# Side-chain preferences at a nanobody interface with a bacterial addiction module protein

## The starting complex

The starting design is a 121-residue nanobody set against a largely helical surface of a bacterial addiction module protein.

Target sequence: MAHLDWSHYPTNELKLVYSTLHAQLTLEPELMDSELMADLQTHLQKAAKADGVDVSTHSQWAAWLNDR

Starting nanobody: QVQLQESGGGLVQAGGSLRLSCAASGRIFSINNMGWYRQAPGKERELVATIFFDGVAIYADSVRGRFTIARDNAKNTVYLQMNSLNPEDTAVYYCNARVVDDDDPRLYRYWGQGTQVTVSS

Folding the sequences together gives this model.
Amino acid sequence: MAHLDWSHYPTNELKLVYSTLHAQLTLEPELMDSELMADLQTHLQKAAKADGVDVSTHSQWAAWLNDR
Amino acid sequence: QVQLQESGGGLVQAGGSLRLSCAASGRIFSINNMGWYRQAPGKERELVATIFFDGVAIYADSVRGRFTIARDNAKNTVYLQMNSLNPEDTAVYYCNARVVDDDDPRLYRYWGQGTQVTVSS
């Protein structure tokens, strides 16, 4: 499986892209199977954890995503 | 590490209803989403419905308006209410969960064993 190198992009840009794609899941359910979207989510969760966020707590994860 | 326990499948007449349950157990850090895929003989597996931690529910077009997914976060359980069933809904239904591990925040996919739903005309 090929993984994208996300480090070339500002984290706030990646948060916006992820949040936008997530908001579209009801219209584009095939995004559920997107490896790109899953890889982006994993990258952002690693960044959030490095910022001291408990990514297993949905409210902390959501707050971090919206802090852009 | 995470086990999914499905129940509620069976045989039903067209126009009838069934309710599926799927409970997650084991070492659970965070459930990103839980739901069902289905596979009929000779067809590819397809998403049926899934629900995210924030309450967003996703449905395949073929089931929208007839199926309702709901979750009980306290029990790590989701329910799929299937109404107005028709023979085209006949398939093996597999519970699927995407779970976040807090040690390495990767999305891990877990699958149930599958439960048969058969809708007779």

Residues are numbered sequentially along each chain, not by an antibody scheme. No experiment supports the structures or outcomes described here; all are computed predictions.

CDR1 hydrogen-bonds to target Gln41, Ser56 and His58. In CDR2, Phe52 lies against target His22, Leu25 and Met32, and Phe53 against target His58 and Trp61. CDR3 follows the target helix from Ala38 to Lys49, while framework Tyr37 hydrogen-bonds to target Asp33. Each variant mutates the nanobody and is compared with the template, the best design up to that point.

## Around target Met32 and Lys46

The first mutation, p.Arg98Phe, replaces a CDR3 arginine that grazes target Met32, Ala38 and Gln41. It is predicted to destabilize the complex and is discarded. No reliable pose emerges, so the cause is uncertain, although a rigid ring may fit less readily than a flexible polar chain.

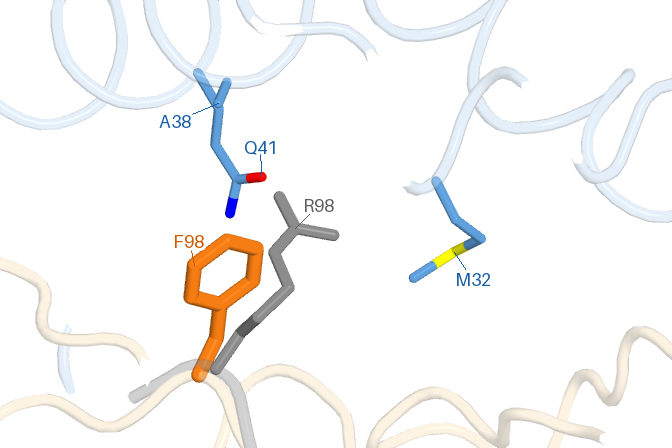
Mutation p.Arg98Phe overlaid on the template pose, with the old side chain gray, the new one orange, and target Met32, Ala38 and Gln41 blue. Only one of the repeated predictions is pictured each time, with dashes for its possible hydrogen bonds; the text counts only contacts that most of the models share.

The next variant combines p.Thr50Asn, p.Tyr59Leu and p.Arg106Asn. In CDR2, Thr50 rests on target Met32 and Tyr59 brushes target Pro29; in CDR3, Arg106 sits near the like charge of target Lys46. Applied to the template, the set disfavors predicted binding and is dropped. The complex cannot be placed with confidence, and any benefit from relieving the repulsion is inseparable from the other changes.

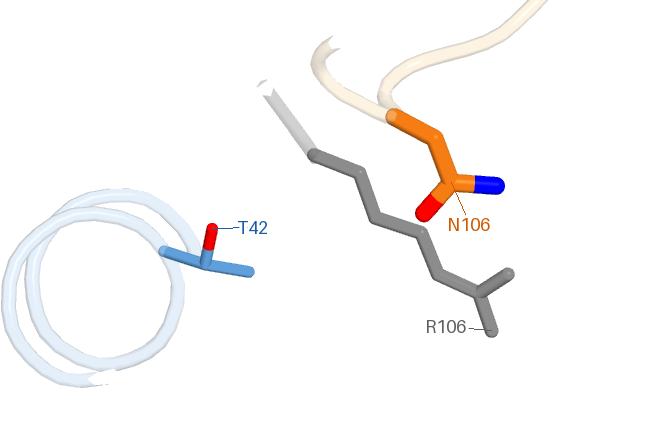
Mutation p.Arg106Asn overlaid on the template pose near target Thr42.

## CDR1 at target His58 and Trp61

In CDR1, p.Ser30Phe removes a serine that lies against target Ser56 and hydrogen-bonds to its backbone and to target His58. The mutation seems to help modelled binding, and this variant becomes the template. Phe30 packs against target His58 and Trp61, suggesting that these rings reward an aromatic partner more than a small polar one. The pose also shifts, which may contribute: Asp54 meets target His22, Arg98 hydrogen-bonds to the backbone of target Met32, and Asp104 forms a salt bridge with target Lys46.

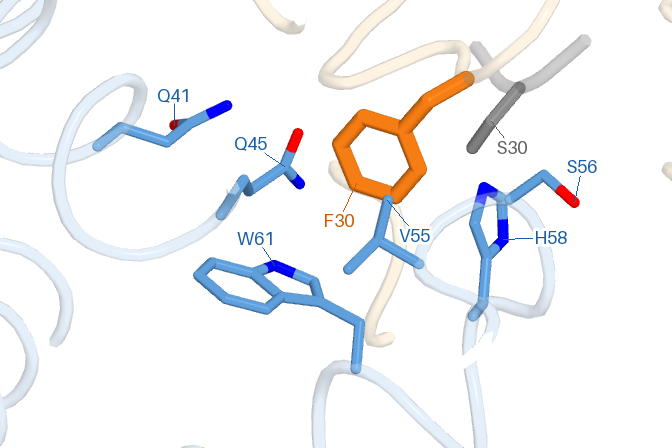
Mutation p.Ser30Phe among target Gln41, Gln45, Val55, Ser56, His58 and Trp61.

## CDR2 at target Leu25 and Thr26

Mutation p.Phe52Tyr adds a hydroxyl to the ring that sits against target His22, Leu25 and Met32. It is predicted to be strongly affinity-reducing, and Phe52 stays. The model yields no dependable pose; plausibly this mostly nonpolar patch cannot house or satisfy a hydroxyl.

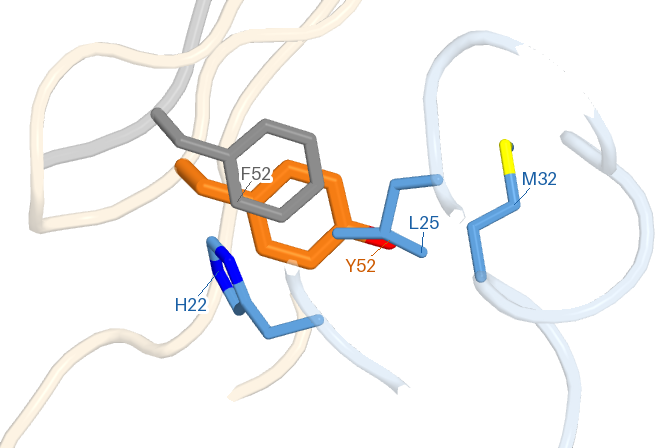
Mutation p.Phe52Tyr beside target His22, Leu25 and Met32.

Nearby, p.Ile58Met exchanges a branched side chain lying on target Leu25 and Thr26 for a longer, unbranched one. The computed complex is greatly destabilized, and the template is unchanged. With no trustworthy pose to inspect, one can only infer that hydrophobicity alone is insufficient here.

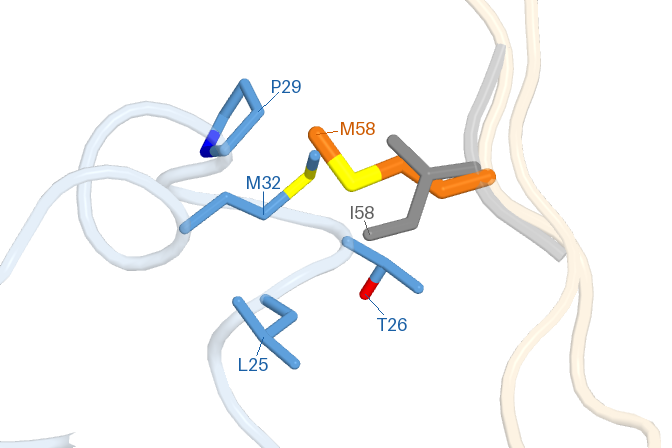
Mutation p.Ile58Met overlaid on the template pose near target Leu25, Thr26, Pro29 and Met32.

At the same contact with target Leu25 and Thr26, p.Ile58Thr keeps the branching but is smaller and polar. It strongly disfavors predicted binding and is set aside. The pose is again uncertain, and the loss of nonpolar surface is a possible cause.

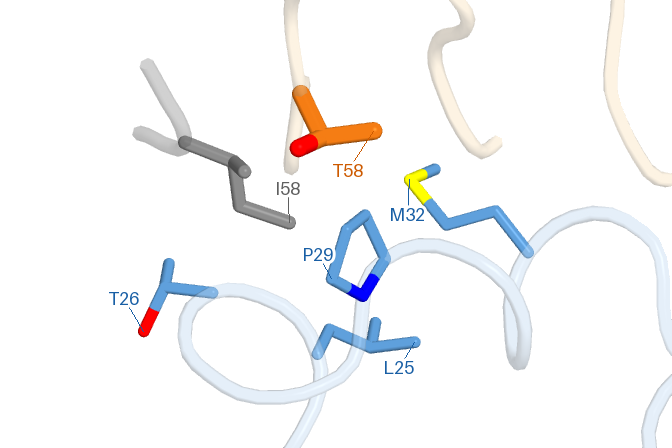
Mutation p.Ile58Thr beside target Leu25, Thr26, Pro29 and Met32.

## CDR1 and its partners in the other loops

One variant joins p.Phe30Ser, p.Asp101Leu and p.Tyr108Lys. Phe30 covers target His58 and Trp61, whereas the two CDR3 residues make no lasting target contact. The combination seems to hurt modelled binding severely and is rejected. No pose is well defined. Reversing the earlier gain probably contributes, but the CDR3 changes could also disturb their loop.

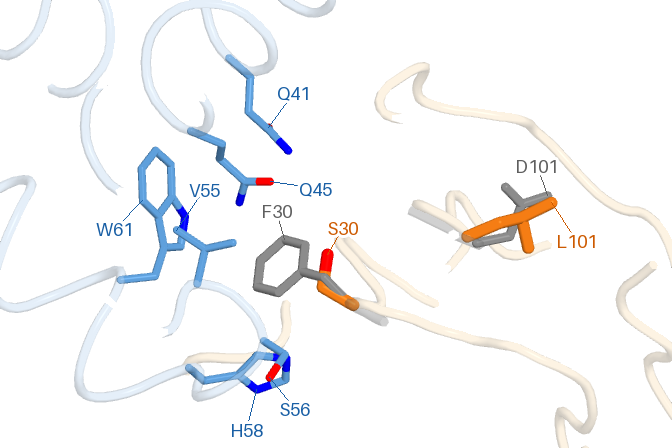
Mutations p.Phe30Ser and p.Asp101Leu overlaid on the template pose, with target Gln41, Gln45, Ser56, His58 and Trp61.

Another combines p.Asn32Pro, p.Phe52Tyr and p.Leu107Ile. Asn32 hydrogen-bonds to target Gln41, Phe52 contacts target His22, Leu25 and Met32, and CDR3 Leu107 rests on target Ala38. The set is computed to be strongly affinity-reducing and is not kept. It gives no credible pose, and since p.Phe52Tyr alone is very damaging, it says little about the other mutations.

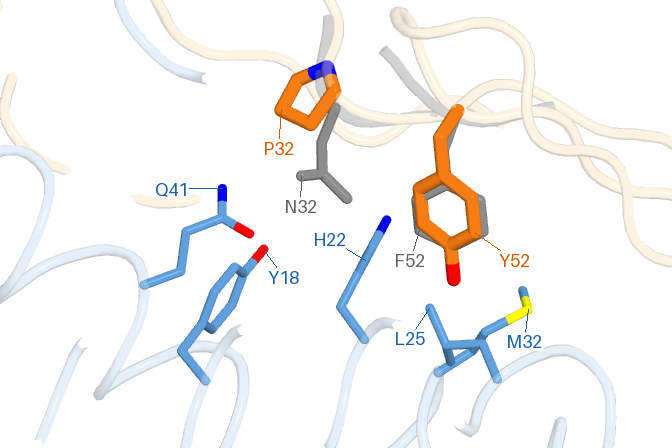
Mutations p.Phe52Tyr and p.Asn32Pro overlaid on the template pose near target Tyr18, His22, Leu25, Met32 and Gln41.

Made singly, p.Asn32Leu replaces the amide bonded to target Gln41 with a nonpolar group of similar size. It is predicted to destabilize the complex greatly, so Asn32 remains. Although the pose is unresolved, leucine cannot form that side-chain hydrogen bond, which suggests a need for polarity.

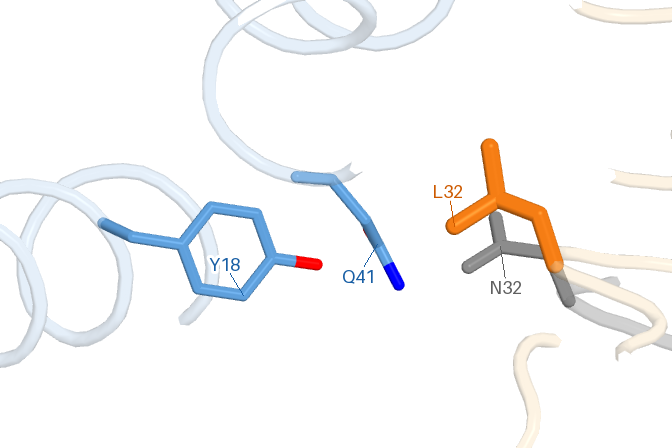
Mutation p.Asn32Leu beside target Tyr18 and Gln41.

## The target helices facing CDR3

Mutations p.Phe29Leu, p.Ala57Leu and p.Pro105Phe span all three loops. Phe29 grazes target Ser56 and Ala57 grazes target Thr26, while Pro105 lies along target Gln45, Lys46 and Lys49 and makes a backbone hydrogen bond to target Thr42. Together they favor predicted binding, and all three enter the template.

Leu29 now packs on target Val55, Leu57 still only skims target Thr26, Phe105 occupies the proline's surface, and Val100 reaches target Thr42. Added nonpolar packing may outweigh the loss of the Asp104 salt bridge and of backbone hydrogen bonds from Ile31, Asp103 and position 105. No single mutation can be credited.

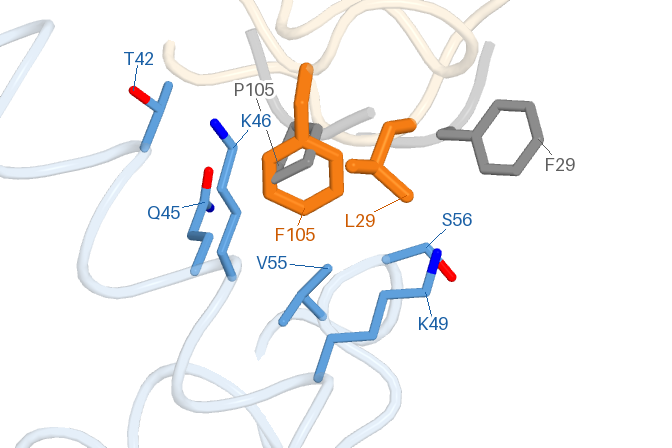
Mutations p.Pro105Phe and p.Phe29Leu with target Thr42, Gln45, Lys46, Lys49, Val55 and Ser56.

The following variant carries p.Asn32Tyr, p.Leu107His and p.Arg109Lys. Asn32 bonds to target Gln41 and Leu107 touches target Ala38; CDR3 Arg109 both pairs with target Asp33 and hydrogen-bonds to the backbone of target Met32. The set seems to hurt modelled binding and is discarded.

Tyr32 gains hydrogen bonds to target Tyr18 and His22, and His107 gains one to target Gln41. Lys109 keeps the salt bridge but lacks the backbone bond, while Arg98 and Val100 lose their packing on target Met32 and Thr42. The new polar contacts apparently fail to compensate.

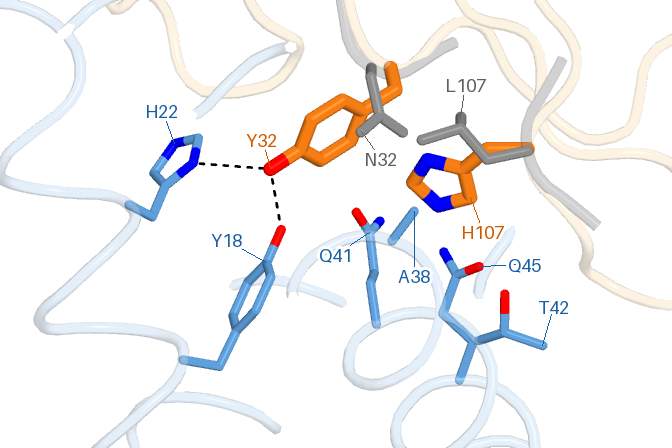
Mutations p.Asn32Tyr and p.Leu107His with target Tyr18, His22, Ala38, Gln41, Thr42 and Gln45.

## CDR2 at target Met32 and His22

Mutation p.Thr50His enlarges a residue that now only grazes target Met32. It is predicted to be roughly affinity-neutral, and the template stands. His50 packs on that methionine, but Arg98 ceases to, and other contacts rearrange. Packing seems to be exchanged with little net gain.

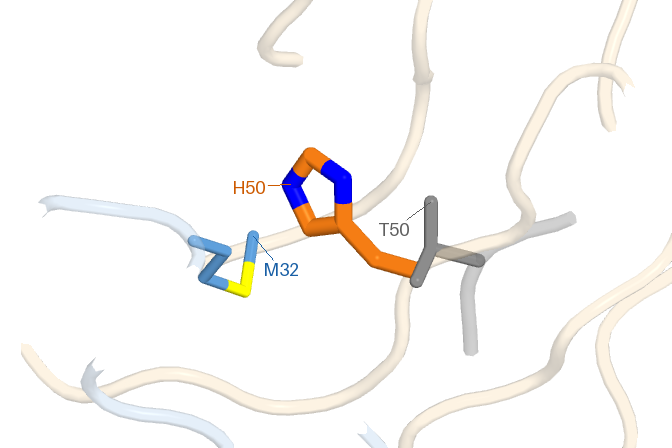
Mutation p.Thr50His beside target Met32.

Mutation p.Asp54Val removes a carboxylate that lies against target His22 and hydrogen-bonds to it. The computed complex is greatly destabilized, and the variant is dropped. Val54 retains the packing without the hydrogen bond, and Arg98 and Arg109 lose contacts with target Met32. The polar interaction may help hold the nanobody in register.

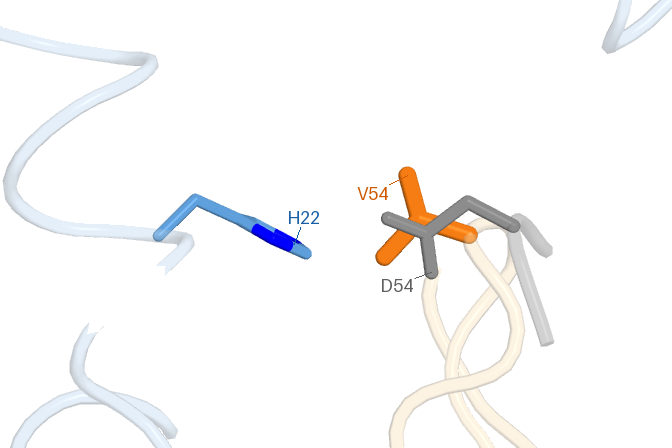
Mutation p.Asp54Val beside target His22.

At the same bond to target His22, p.Asp54Asn preserves shape but removes charge. It disfavors predicted binding, though less than valine, and Asp54 is retained. Asn54 makes only glancing contact with the histidine, suggesting that the carboxylate is a better partner than a neutral amide.

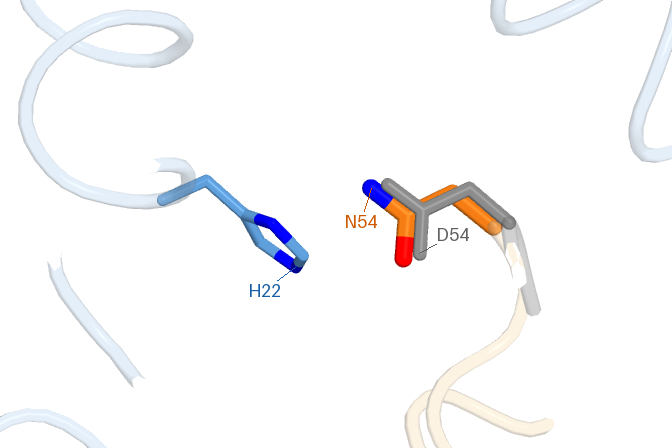
Mutation p.Asp54Asn beside target His22.

## Loop contacts across the interface

In CDR3, p.Phe105Lys replaces the ring spanning target Gln45, Lys46 and Lys49. It seems to hurt modelled binding and is not adopted. Lys105 leaves that surface and merely brushes target Thr42, which Val100 no longer packs against. The target lysines probably offer their aliphatic stems to a ring while repelling another positive charge.

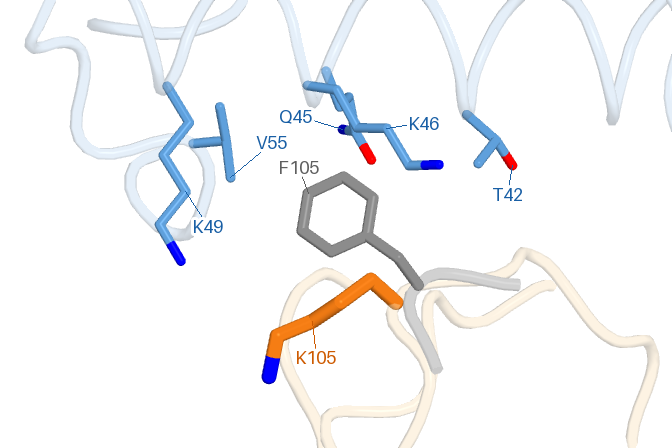
Mutation p.Phe105Lys with target Thr42, Gln45, Lys46, Lys49 and Val55.

In CDR1, p.Ile31Gln alters a residue in only slight contact with target His58. It is predicted to be strongly affinity-reducing, so Ile31 stays. No reliable pose results, and the old contact does not explain the effect; the isoleucine may instead support the loop's shape.

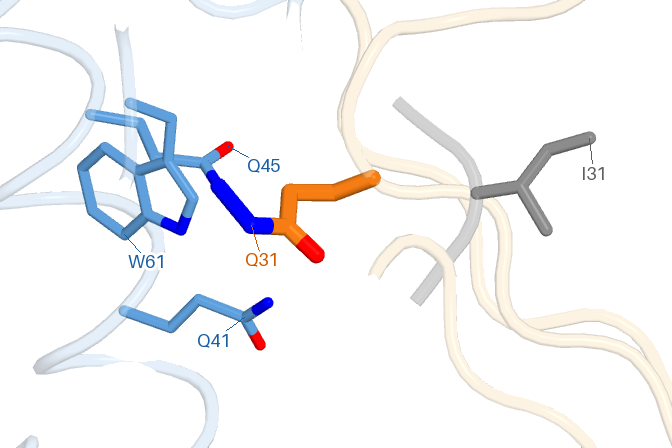
Mutation p.Ile31Gln near target Gln41, Gln45 and Trp61.

In CDR2, p.Ile58Leu moves the branch point of the side chain lying on target Leu25 and Thr26. It is predicted to stabilize the complex and is carried forward. Leu58 packs on target Thr26 but no longer on Leu25, so the contacts do not explain the gain. Taken with the methionine and threonine variants, the result suggests a preference for a branched, nonpolar side chain of this size.

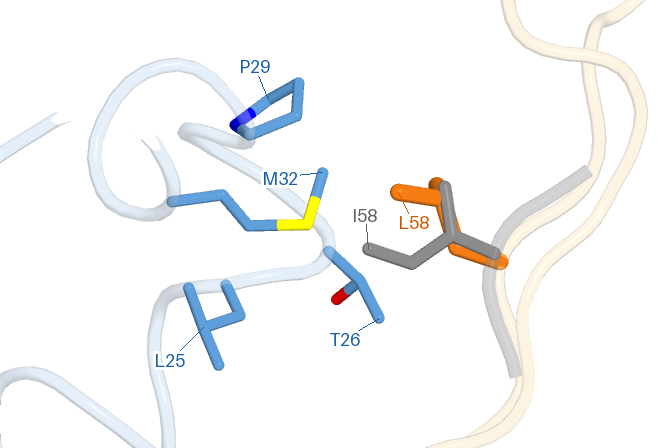
Mutation p.Ile58Leu beside target Leu25, Thr26, Pro29 and Met32.

## What the target asks of a binder

The best design carries p.Phe29Leu, p.Ser30Phe, p.Ala57Leu, p.Ile58Leu and p.Pro105Phe. Its interface is modelled with confidence, and it is predicted to bind far better than the starting nanobody.

Final sequence: QVQLQESGGGLVQAGGSLRLSCAASGRILFINNMGWYRQAPGKERELVATIFFDGVLLYADSVRGRFTIARDNAKNTVYLQMNSLNPEDTAVYYCNARVVDDDDFRLYRYWGQGTQVTVSS

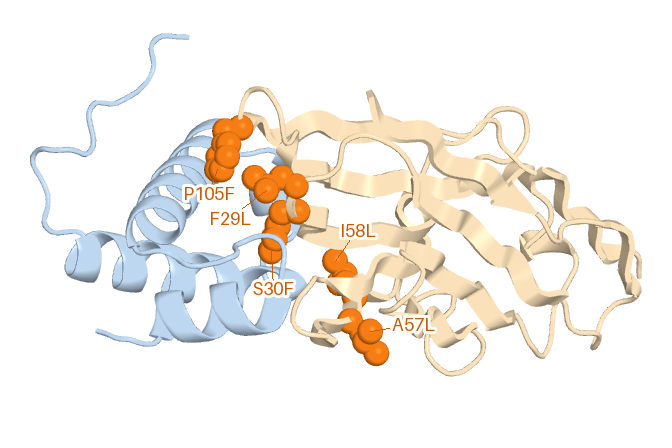
The final complex, with the target pale blue, the nanobody pale orange, and side chains that differ from the start as orange spheres.

The predictions favor aromatic rings on three target patches: Phe30 and Phe53 at His58 and Trp61, Phe52 at His22, Leu25 and Met32, and Phe105 along Gln45, Lys46 and Lys49. Aliphatic residues complete the packing, with Leu58 on target Thr26, Leu29 on target Val55, Val100 on target Thr42 and Leu107 on target Ala38. The favored polar anchors are Asn32 at target Gln41, Asp54 at target His22, and Arg98 and Arg109 at the backbone of target Met32, with Arg109 also pairing with target Asp33. Of these positions, 29, 53, 100, 107 and 109 are never tested singly.

On the nanobody, the predictions argue against a hydroxyl on the ring at 52, lysine at 105, phenylalanine at 98, leucine at 32, loss of the carboxylate at 54, and methionine or threonine at 58. They also favor keeping Ile31, despite its slight contact with the target.